Designing a minibinder for a HepT-like protein

The surface covered by the binder on this HepT-like domain-containing protein from Alphaproteobacteria is mostly helical, and mixes methionines and aromatic rings with charged and polar side chains. The binder is a 63-residue miniprotein. All structures and effects described here come from computer models, and none has been checked by experiment.

Target sequence: MTDARWLEVWDDAERAARHFRNAATLFDEGGFDRPGMDGYRSEMALMHAMQSGHTLLESCLLRILKIFDEEKPAGDSWHADLLARARKTVGARAAILDPEAFKHADETRRFRTVATRSYDDFQLAGAERAIGSARWLAEVFEDLIRDYQARVDPPSDDLDR

Starting binder: DDEFLKYLGLEDVEYDDDPYGPLGFLKAQFEILKERLRADGFSDEEFIEWWKENAATFRSWLQ

The predicted pose of the binder on its target:
């Protein structure tokens, strides 16, 4: 059963997967070693695709919390807290992320944190692990959310709102 | 007043407080790259010209 709230969840999931696919494509195309400023454009595009994918993954999870009337996490660590909570059952809201999905989402979260805070920590070898997680999420995340909805498809008349 | 927003063509835009949101992340990239290009021997003026040349692309990432 699909309603407008779940359509928005699906839209976020599709857009997240698309950005993660774009990140993998940009990584494979390379160009990071070009002289002058040309390499920086390629790095910026990669970092944007990774950041956008993760931010949309977060938006997708937050919309699910809202469907269940669960308060969103707050404070300076809310990005990590969101993933930790999405891994757990909380009241009527069943766990959204299994351990494998959590691992990959946590890897893309860490990539965004490093890319936001420190140029010196950015390394192509470190990016390979995060890009591997992006590929996994691009292939799996939409189906994970679709399967989740099928498990938790709460009847609107039976929900305590 | 913010050089980052000025050179994107987006003046008087309010930031949310999330440094990892789309606008905050792009601002962090602006500041990190400015320092990185200084270390590579480029002037701030050279960085700003490069940033402006790419501004339409960067703006498209906010949509």
């Amino acid at each position: 059963m699909t309603d407008a709230r779940w359509l928005e969840v699906w839209d976020d999931a599709e857009r997240a997967a698309r950005h993660f696919r774009n990140a993998a494509t940009l990584f494979d195309e390379g160009g990071f070693d070009r002289p002058g400023m040309d390499g920086y454009r390629s790095e910026m595009a990669l970092m944007h695709a990774m950041q956008s994918g993760h931010t949309l993954l977060e938006s997708c999870l937050l919309r699910i919390l809202k469907i269940f009337d669960e308060e969103k996490p707050a404070g300076d660590s809310w990005h990590a807290d969101l993933l930790a909570r999405a891994r757990k059952t909380v009241g009527a809201r069943a766990a959204i992320l299994d351990p494998e999905a959590f691992k990959h989402a946590d890897e893309t979260r860490r990539f965004r944190t490093v890319a936001t805070r420190s140029y010196d920590d950015f390394q192509l070898a470190g990016a390979e692990r995060a890009i591997g997680s992006a590929r996994w999420l691009a292939e799996v995340f939409e189906d994970l959310i679709r399967d989740y909805q099928a498990r938790v498809d709460p009847p609107s008349d039976d929900l305590d709102r | 007043d913010d050089e980052f927003l000025k050179y994107l063509g987006l003046e008087d835009v309010e930031y949310d407080d999330d440094p990892y949101g789309p606008l905050g992340f792009l601002k962090a990239q602006f500041e990190i790259l400015k320092e990185r290009l200084r270390a590579d021997g480029f002037s701030d003026e050279e960085f700003i010209e490069w940033w402006k040349e790419n501004a339409a692309t960067f703006r498209s990432w906010l949509q």

In the starting model, a binder loop places D18 and Y20 by target H79. Helix 2 lays F25, Q29, L33 and R36 across target Q51, M47, M44 and Y40, while helix 3 brings W50, W51, F58 and W61 against the target stretch from M37 to H48. Each mutant is made from, and compared with, the best design so far, called the incumbent. Substitutions always refer to the binder.

The first mutant, Y20Q with W50M, is predicted to weaken binding. Binder Y20 rests on target H79, R112 and T116 and hydrogen-bonds to R117, while binder W50 covers target M37, Y40 and R41. Trading both rings for flexible chains probably costs packing, but the mutant cannot be placed reliably, so its contacts are unknown.

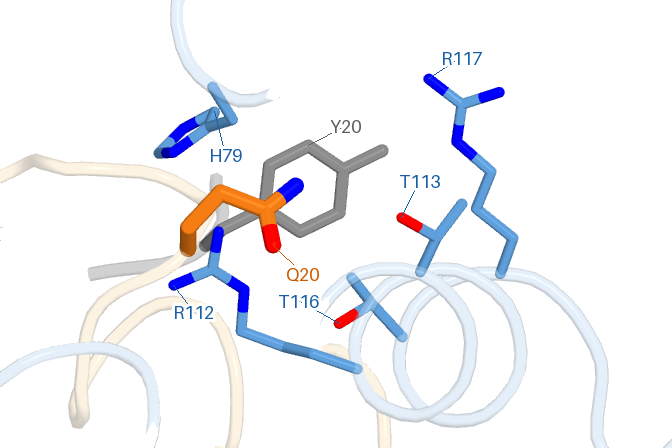
Y20Q overlaid on the incumbent's pose near target H79, R112 and R117, with the old side chain gray, the new one orange and target residues blue. Dashes in these pictures mark polar contacts in a single prediction; some don't hold up in repeat predictions, and the text doesn't count them.

With D40L and F42I, computed binding goes down. Leucine cannot make the hydrogen bond from binder D40 to target Y40, and isoleucine may fit target G36 and M37 less well than phenylalanine. No dependable model of the complex confirms either idea.

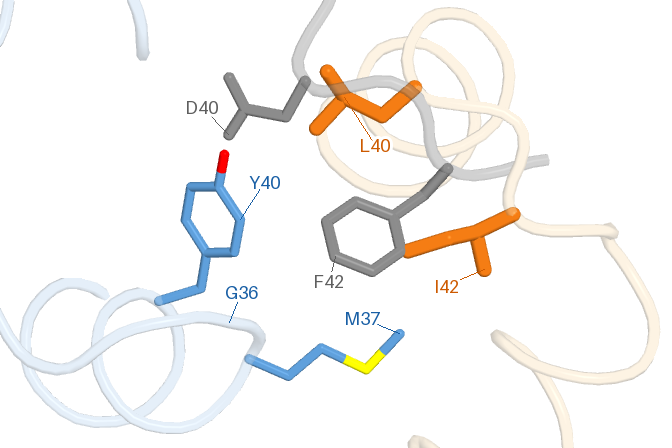
D40L and F42I with target G36, M37 and Y40.

Y20D with N54D is predicted to be very damaging. Binder N54 hydrogen-bonds to target R41, so both new acids replace residues that contact arginines. The mutant's placement is uncertain, but any charge attraction seems insufficient to offset the changes, which include losing the tyrosine ring.

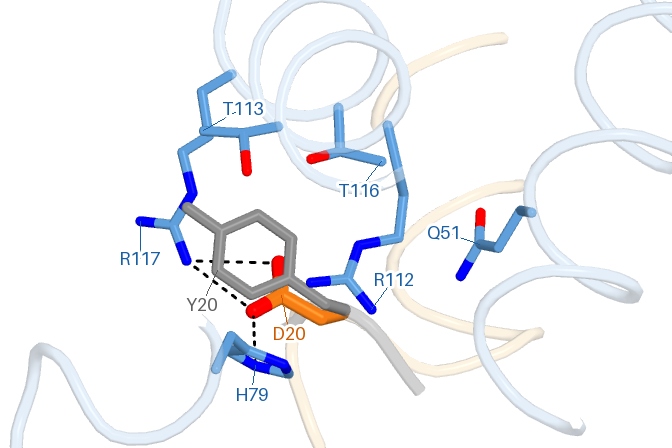
Y20D with target Q51, H79, R112 and R117.

Predicted affinity decreases sharply for I32W with R36A. Binder R36 lies against target Y40 and forms a salt bridge to target E43, roles alanine is unsuited to. Binder I32 only grazes target A115 to Y119, where tryptophan might be crowded, although the new geometry is unresolved.

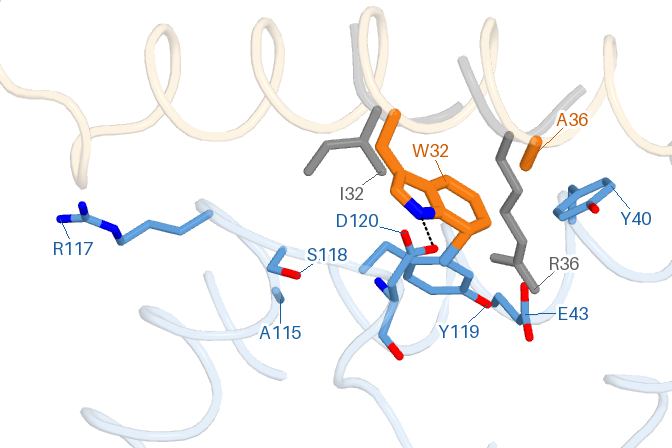
I32W and R36A with target Y40, E43 and Y119.

Combining D18A and D40I is predicted to weaken binding. These aspartates hydrogen-bond to target H79 and Y40, respectively, which nonpolar side chains cannot do. That is a plausible cause, inferred from the incumbent's contacts alone.

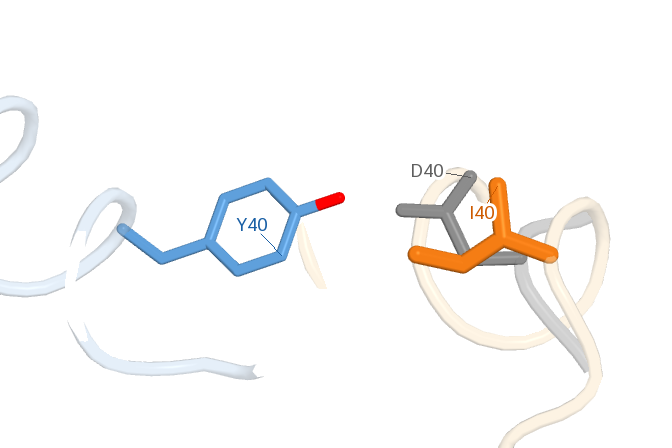
D40I overlaid on the incumbent's pose beside target Y40.

For R36M with T57F, computed binding goes down steeply. Methionine keeps a long chain but lacks the charge to pair with target E43, and phenylalanine adds bulk where threonine just brushes target R41. The mutant's position is too uncertain to show how either fits.

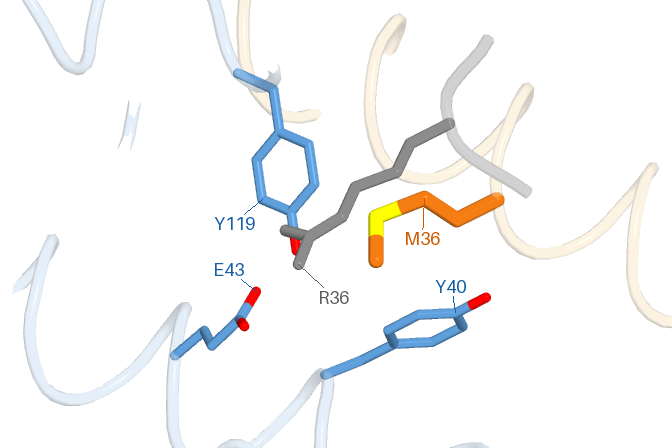
R36M with target Y40, E43 and Y119.

D18G with R36I is predicted to be damaging. The side chains that bond to target H79 and E43 are both removed, and glycine may also loosen the binder loop. Again, no trustworthy bound arrangement emerges.

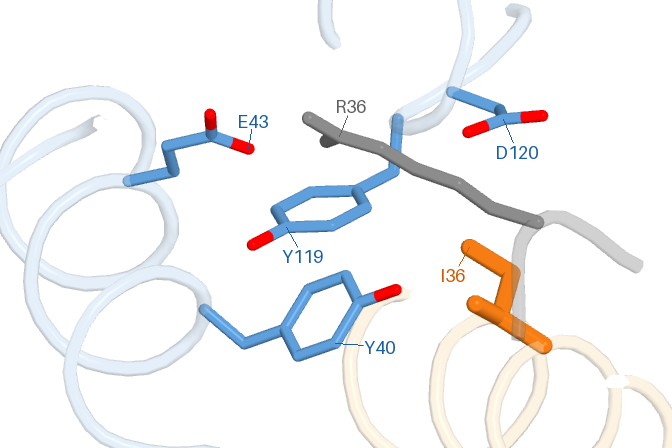
R36I with target Y40, E43, Y119 and D120.

I32L with R36D is predicted to weaken binding greatly. The first substitution is chemically mild, whereas the second puts a negative charge where arginine pairs with target E43. Repulsion is a reasonable inference, though the new contacts cannot be read.

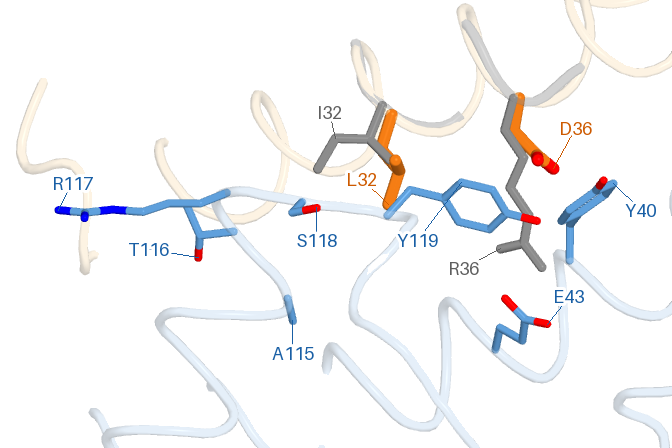
I32L and R36D overlaid on the incumbent's pose near target Y40, E43 and Y119.

With F25E and R36K, predicted affinity decreases substantially. Binder F25 nestles against target M47 and Q51, where burying a glutamate would probably be costly. Lysine preserves arginine's charge but not its reach or flat bonding group. Without a reliable structure, both remain suspects.

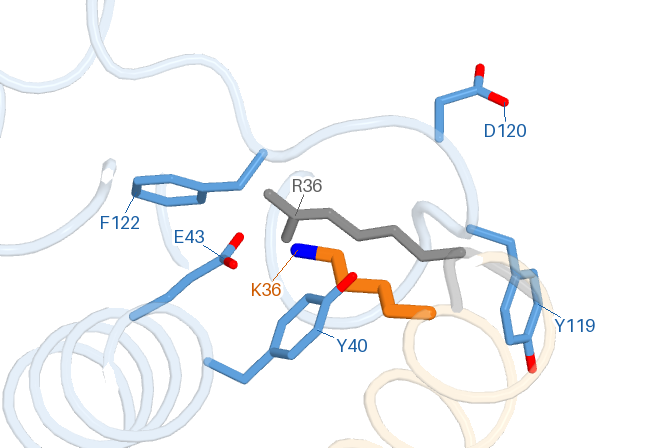
R36K with target Y40, E43, Y119 and D120.

Q29N with R36I is predicted to be severely damaging. Binder Q29 touches target M44 and M47 and hydrogen-bonds to the backbone of A115, which the shorter asparagine may not reach. The pose is unsettled, but the milder result for D18G with R36I suggests that Q29N costs more than D18G.

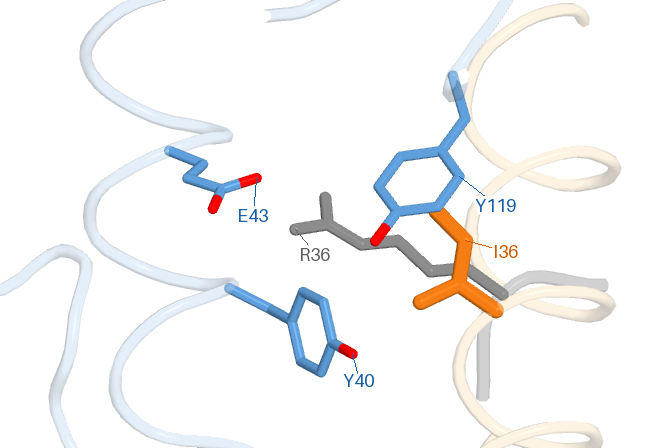
R36I overlaid on the incumbent's pose near target Y40, E43 and Y119.

Computed binding goes down markedly with R36N and D40F. Both original residues engage target Y40, and the replacements can supply neither the salt bridge to target E43 nor aspartate's hydrogen bond. This patch is probably disrupted, though the mutant has no clear placement.

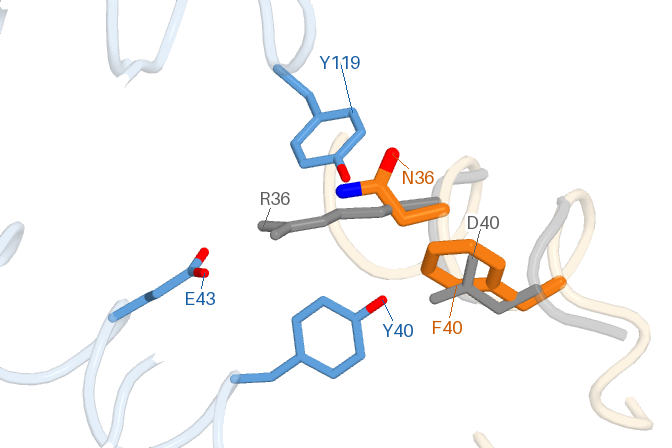
R36N and D40F overlaid on the incumbent's pose near target Y40, E43 and Y119.

For D18T with R36M, predicted affinity decreases. Methionine gives up the charge pairing with target E43, and threonine may miss target H79. The new contacts are unknown, but the loss is smaller than for R36M with T57F, so the accompanying substitution appears to matter.

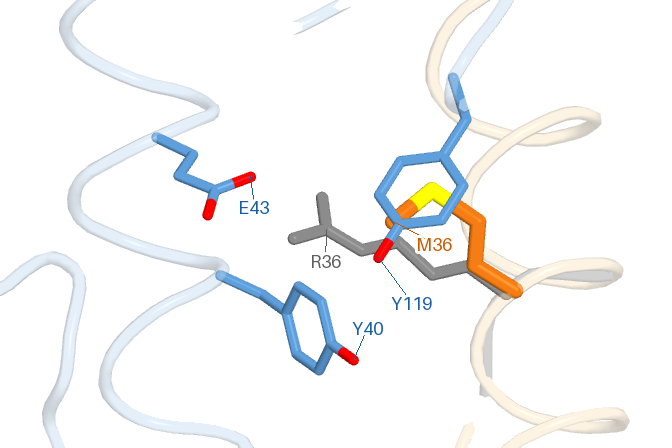
R36M overlaid on the incumbent's pose near target Y40, E43 and Y119.

R36F with W51A is predicted to weaken binding considerably. Phenylalanine cannot form a salt bridge with target E43, and alanine removes a large ring from target M44, perhaps hollowing the binder's own core too. The complex is too poorly defined to check.

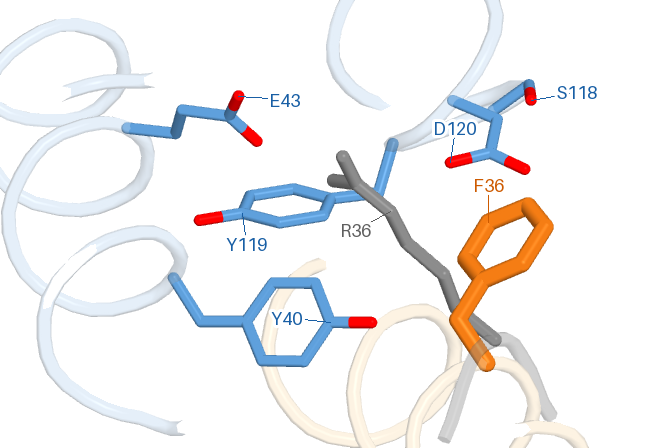
R36F with target Y40, E43 and Y119.

A28L with T57E is predicted to be highly advantageous, and this mutant becomes the incumbent. Leucine sits on target T116 as alanine does, with more nonpolar surface to offer. Glutamate, like threonine, only skims target R41, though its charge is complementary. Elsewhere, binder P19 gains contact with target T116, binder F25 reaches target Y119, and binder P22 makes a backbone hydrogen bond to target H48. The hydrogen bonds from binder Q29 and N54 to target A115 and R41 disappear. The binder may be seated better overall, but neither substitution can be credited alone.

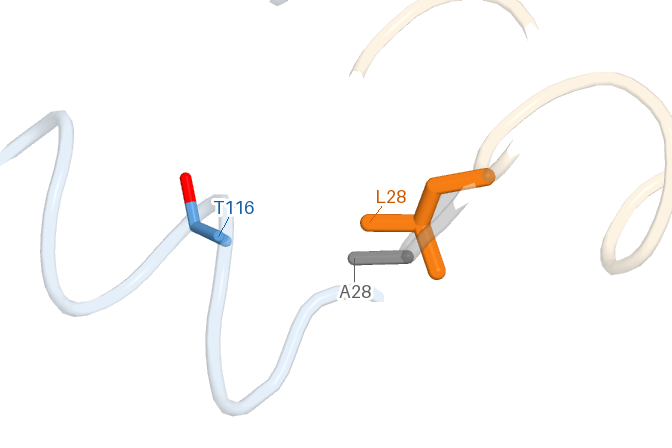
A28L with target T116.

With L37A and F42Y, computed binding goes up, and both are carried forward into a new incumbent. Alanine gives up leucine's contact with target M37 but stays against target Y40 and adds a backbone hydrogen bond to it. The new tyrosine covers target G36 as well as M37. Target Y40 also gains a backbone hydrogen bond with binder R36 and packing from binder W50, suggesting that the smaller side chain lets it settle closer.

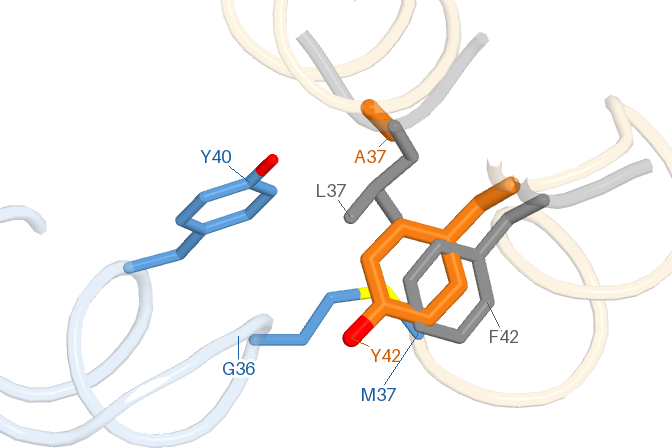
L37A and F42Y with target G36, M37 and Y40.

Y20D with I32F is predicted to weaken binding. Aspartate keeps the backbone hydrogen bonds to target Q51 and T55, but exchanges the ring's packing on target H79, R112 and T116 for a hydrogen bond to H79 and a salt bridge to R112. Phenylalanine meets target Y119 and D120 just as isoleucine now does, while binder A37 loses its packing on target Y40. The new polar bonds apparently do not repay the lost surface.

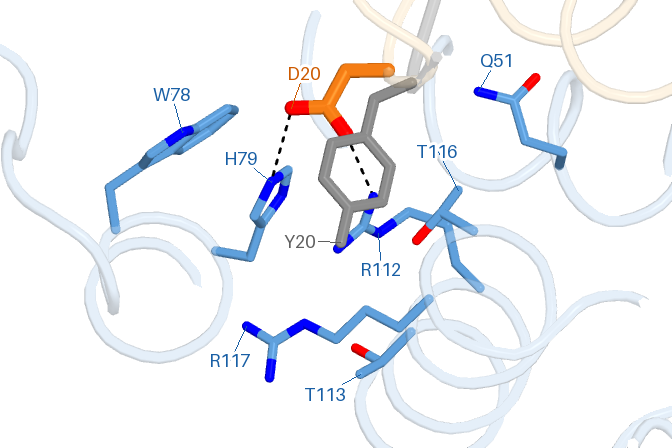
Y20D with target Q51, H79, R112 and T116.

Predicted affinity decreases greatly with L26H and W61H. Binder H26 keeps leucine's contact with target H48 and adds a hydrogen bond, but binder H61 touches only H48, abandoning target M44 and A45. The binder loop gains contacts with target H79, R112 and T113, while binder P19, Y20 and P22 lose links to target T116, T55 and H48, respectively. Reduced nonpolar cover and this rearrangement may both contribute.

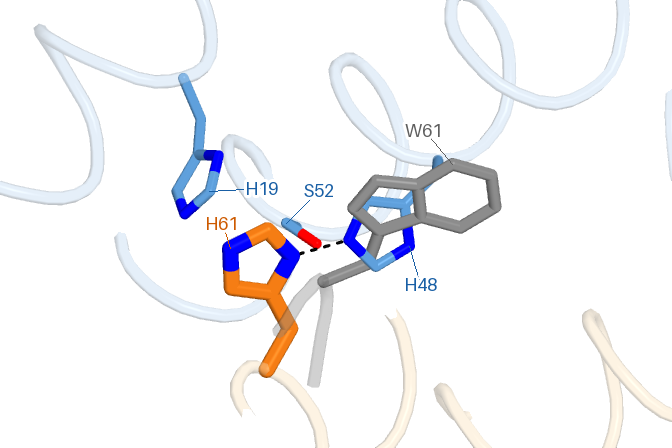
W61H near target H19, H48 and S52, with the incumbent overlaid on the mutant's pose.

E11P with L33F is predicted to be tolerated, leaving binding essentially unchanged, and the incumbent stays. Binder position 11 has no lasting target contact in either form. Phenylalanine adds target E43 and Y119 to leucine's partners, Y40 and M44. Binder F47 also meets target M37, but binder R36 stops packing against target Y40, so gains and losses may cancel.

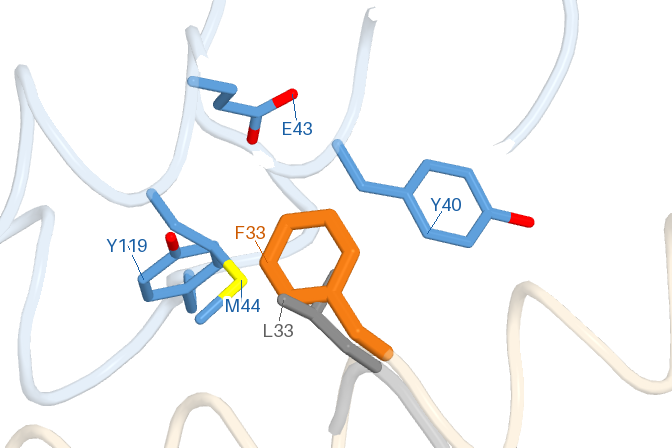
L33F with target Y40, E43, M44 and Y119.

For Y20H with F47I, computed binding goes down sharply. Histidine retains most of tyrosine's contacts but loses target T116, and isoleucine presses on target M37, which phenylalanine hardly reaches. Meanwhile, binder A37 and W50 both let go of target Y40. That may matter, although the contacts do not fully explain so large a drop.

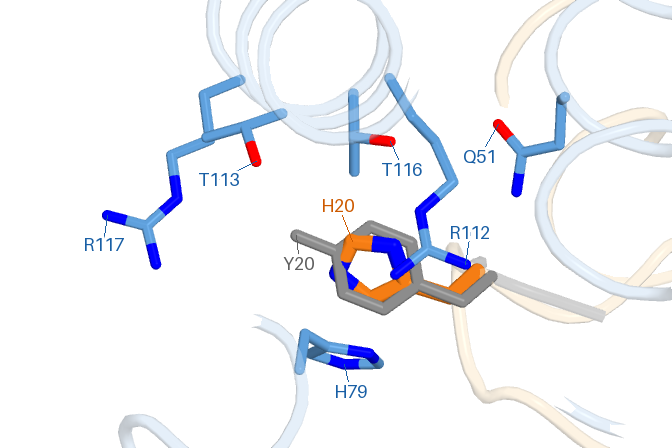
Y20H with target Q51, H79, R112 and T116.

The best design overall carries A28L, L37A, F42Y and T57E, and its predicted affinity is far higher than that of the starting binder. Its interface is modelled with confidence, and in this final model binder E57 forms a salt bridge with target R41.

Final binder: DDEFLKYLGLEDVEYDDDPYGPLGFLKLQFEILKERARADGYSDEEFIEWWKENAAEFRSWLQ

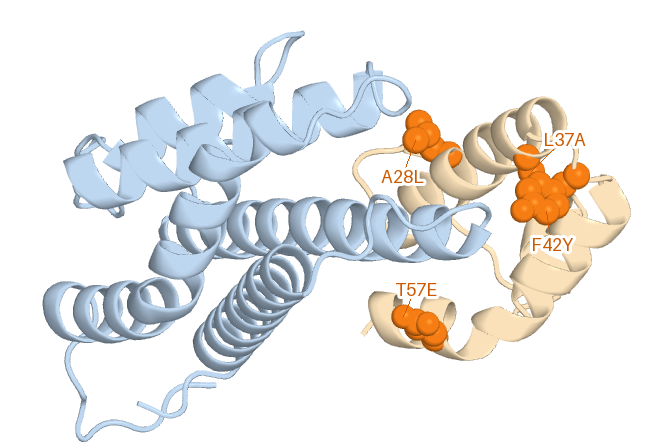
The final complex, with the target pale blue, the binder pale orange and side chains that differ from the start as orange spheres.

The predictions favor a binder that covers target M37, M44, M47 and H48 with large, mostly nonpolar side chains: F25, W50, W51, F58 and W61, with leucine or phenylalanine at binder position 33 and Q29 adding hydrogen bonds. At one end, they favor binder Y20 against target H79, R112 and T116. At the other, they favor binder R36 paired with target E43 and D120, and binder D40 bonded to target Y40. The predicted gains come from binder L28 together with an acidic E57, and from a small A37 together with Y42.

Because the substitutions come in pairs, each single-position preference is an inference. The pattern argues against shrinking the interface aromatics, swapping polar anchors for nonpolar groups or replacing binder R36, and it shows that an added contact need not raise predicted affinity when packing is lost elsewhere.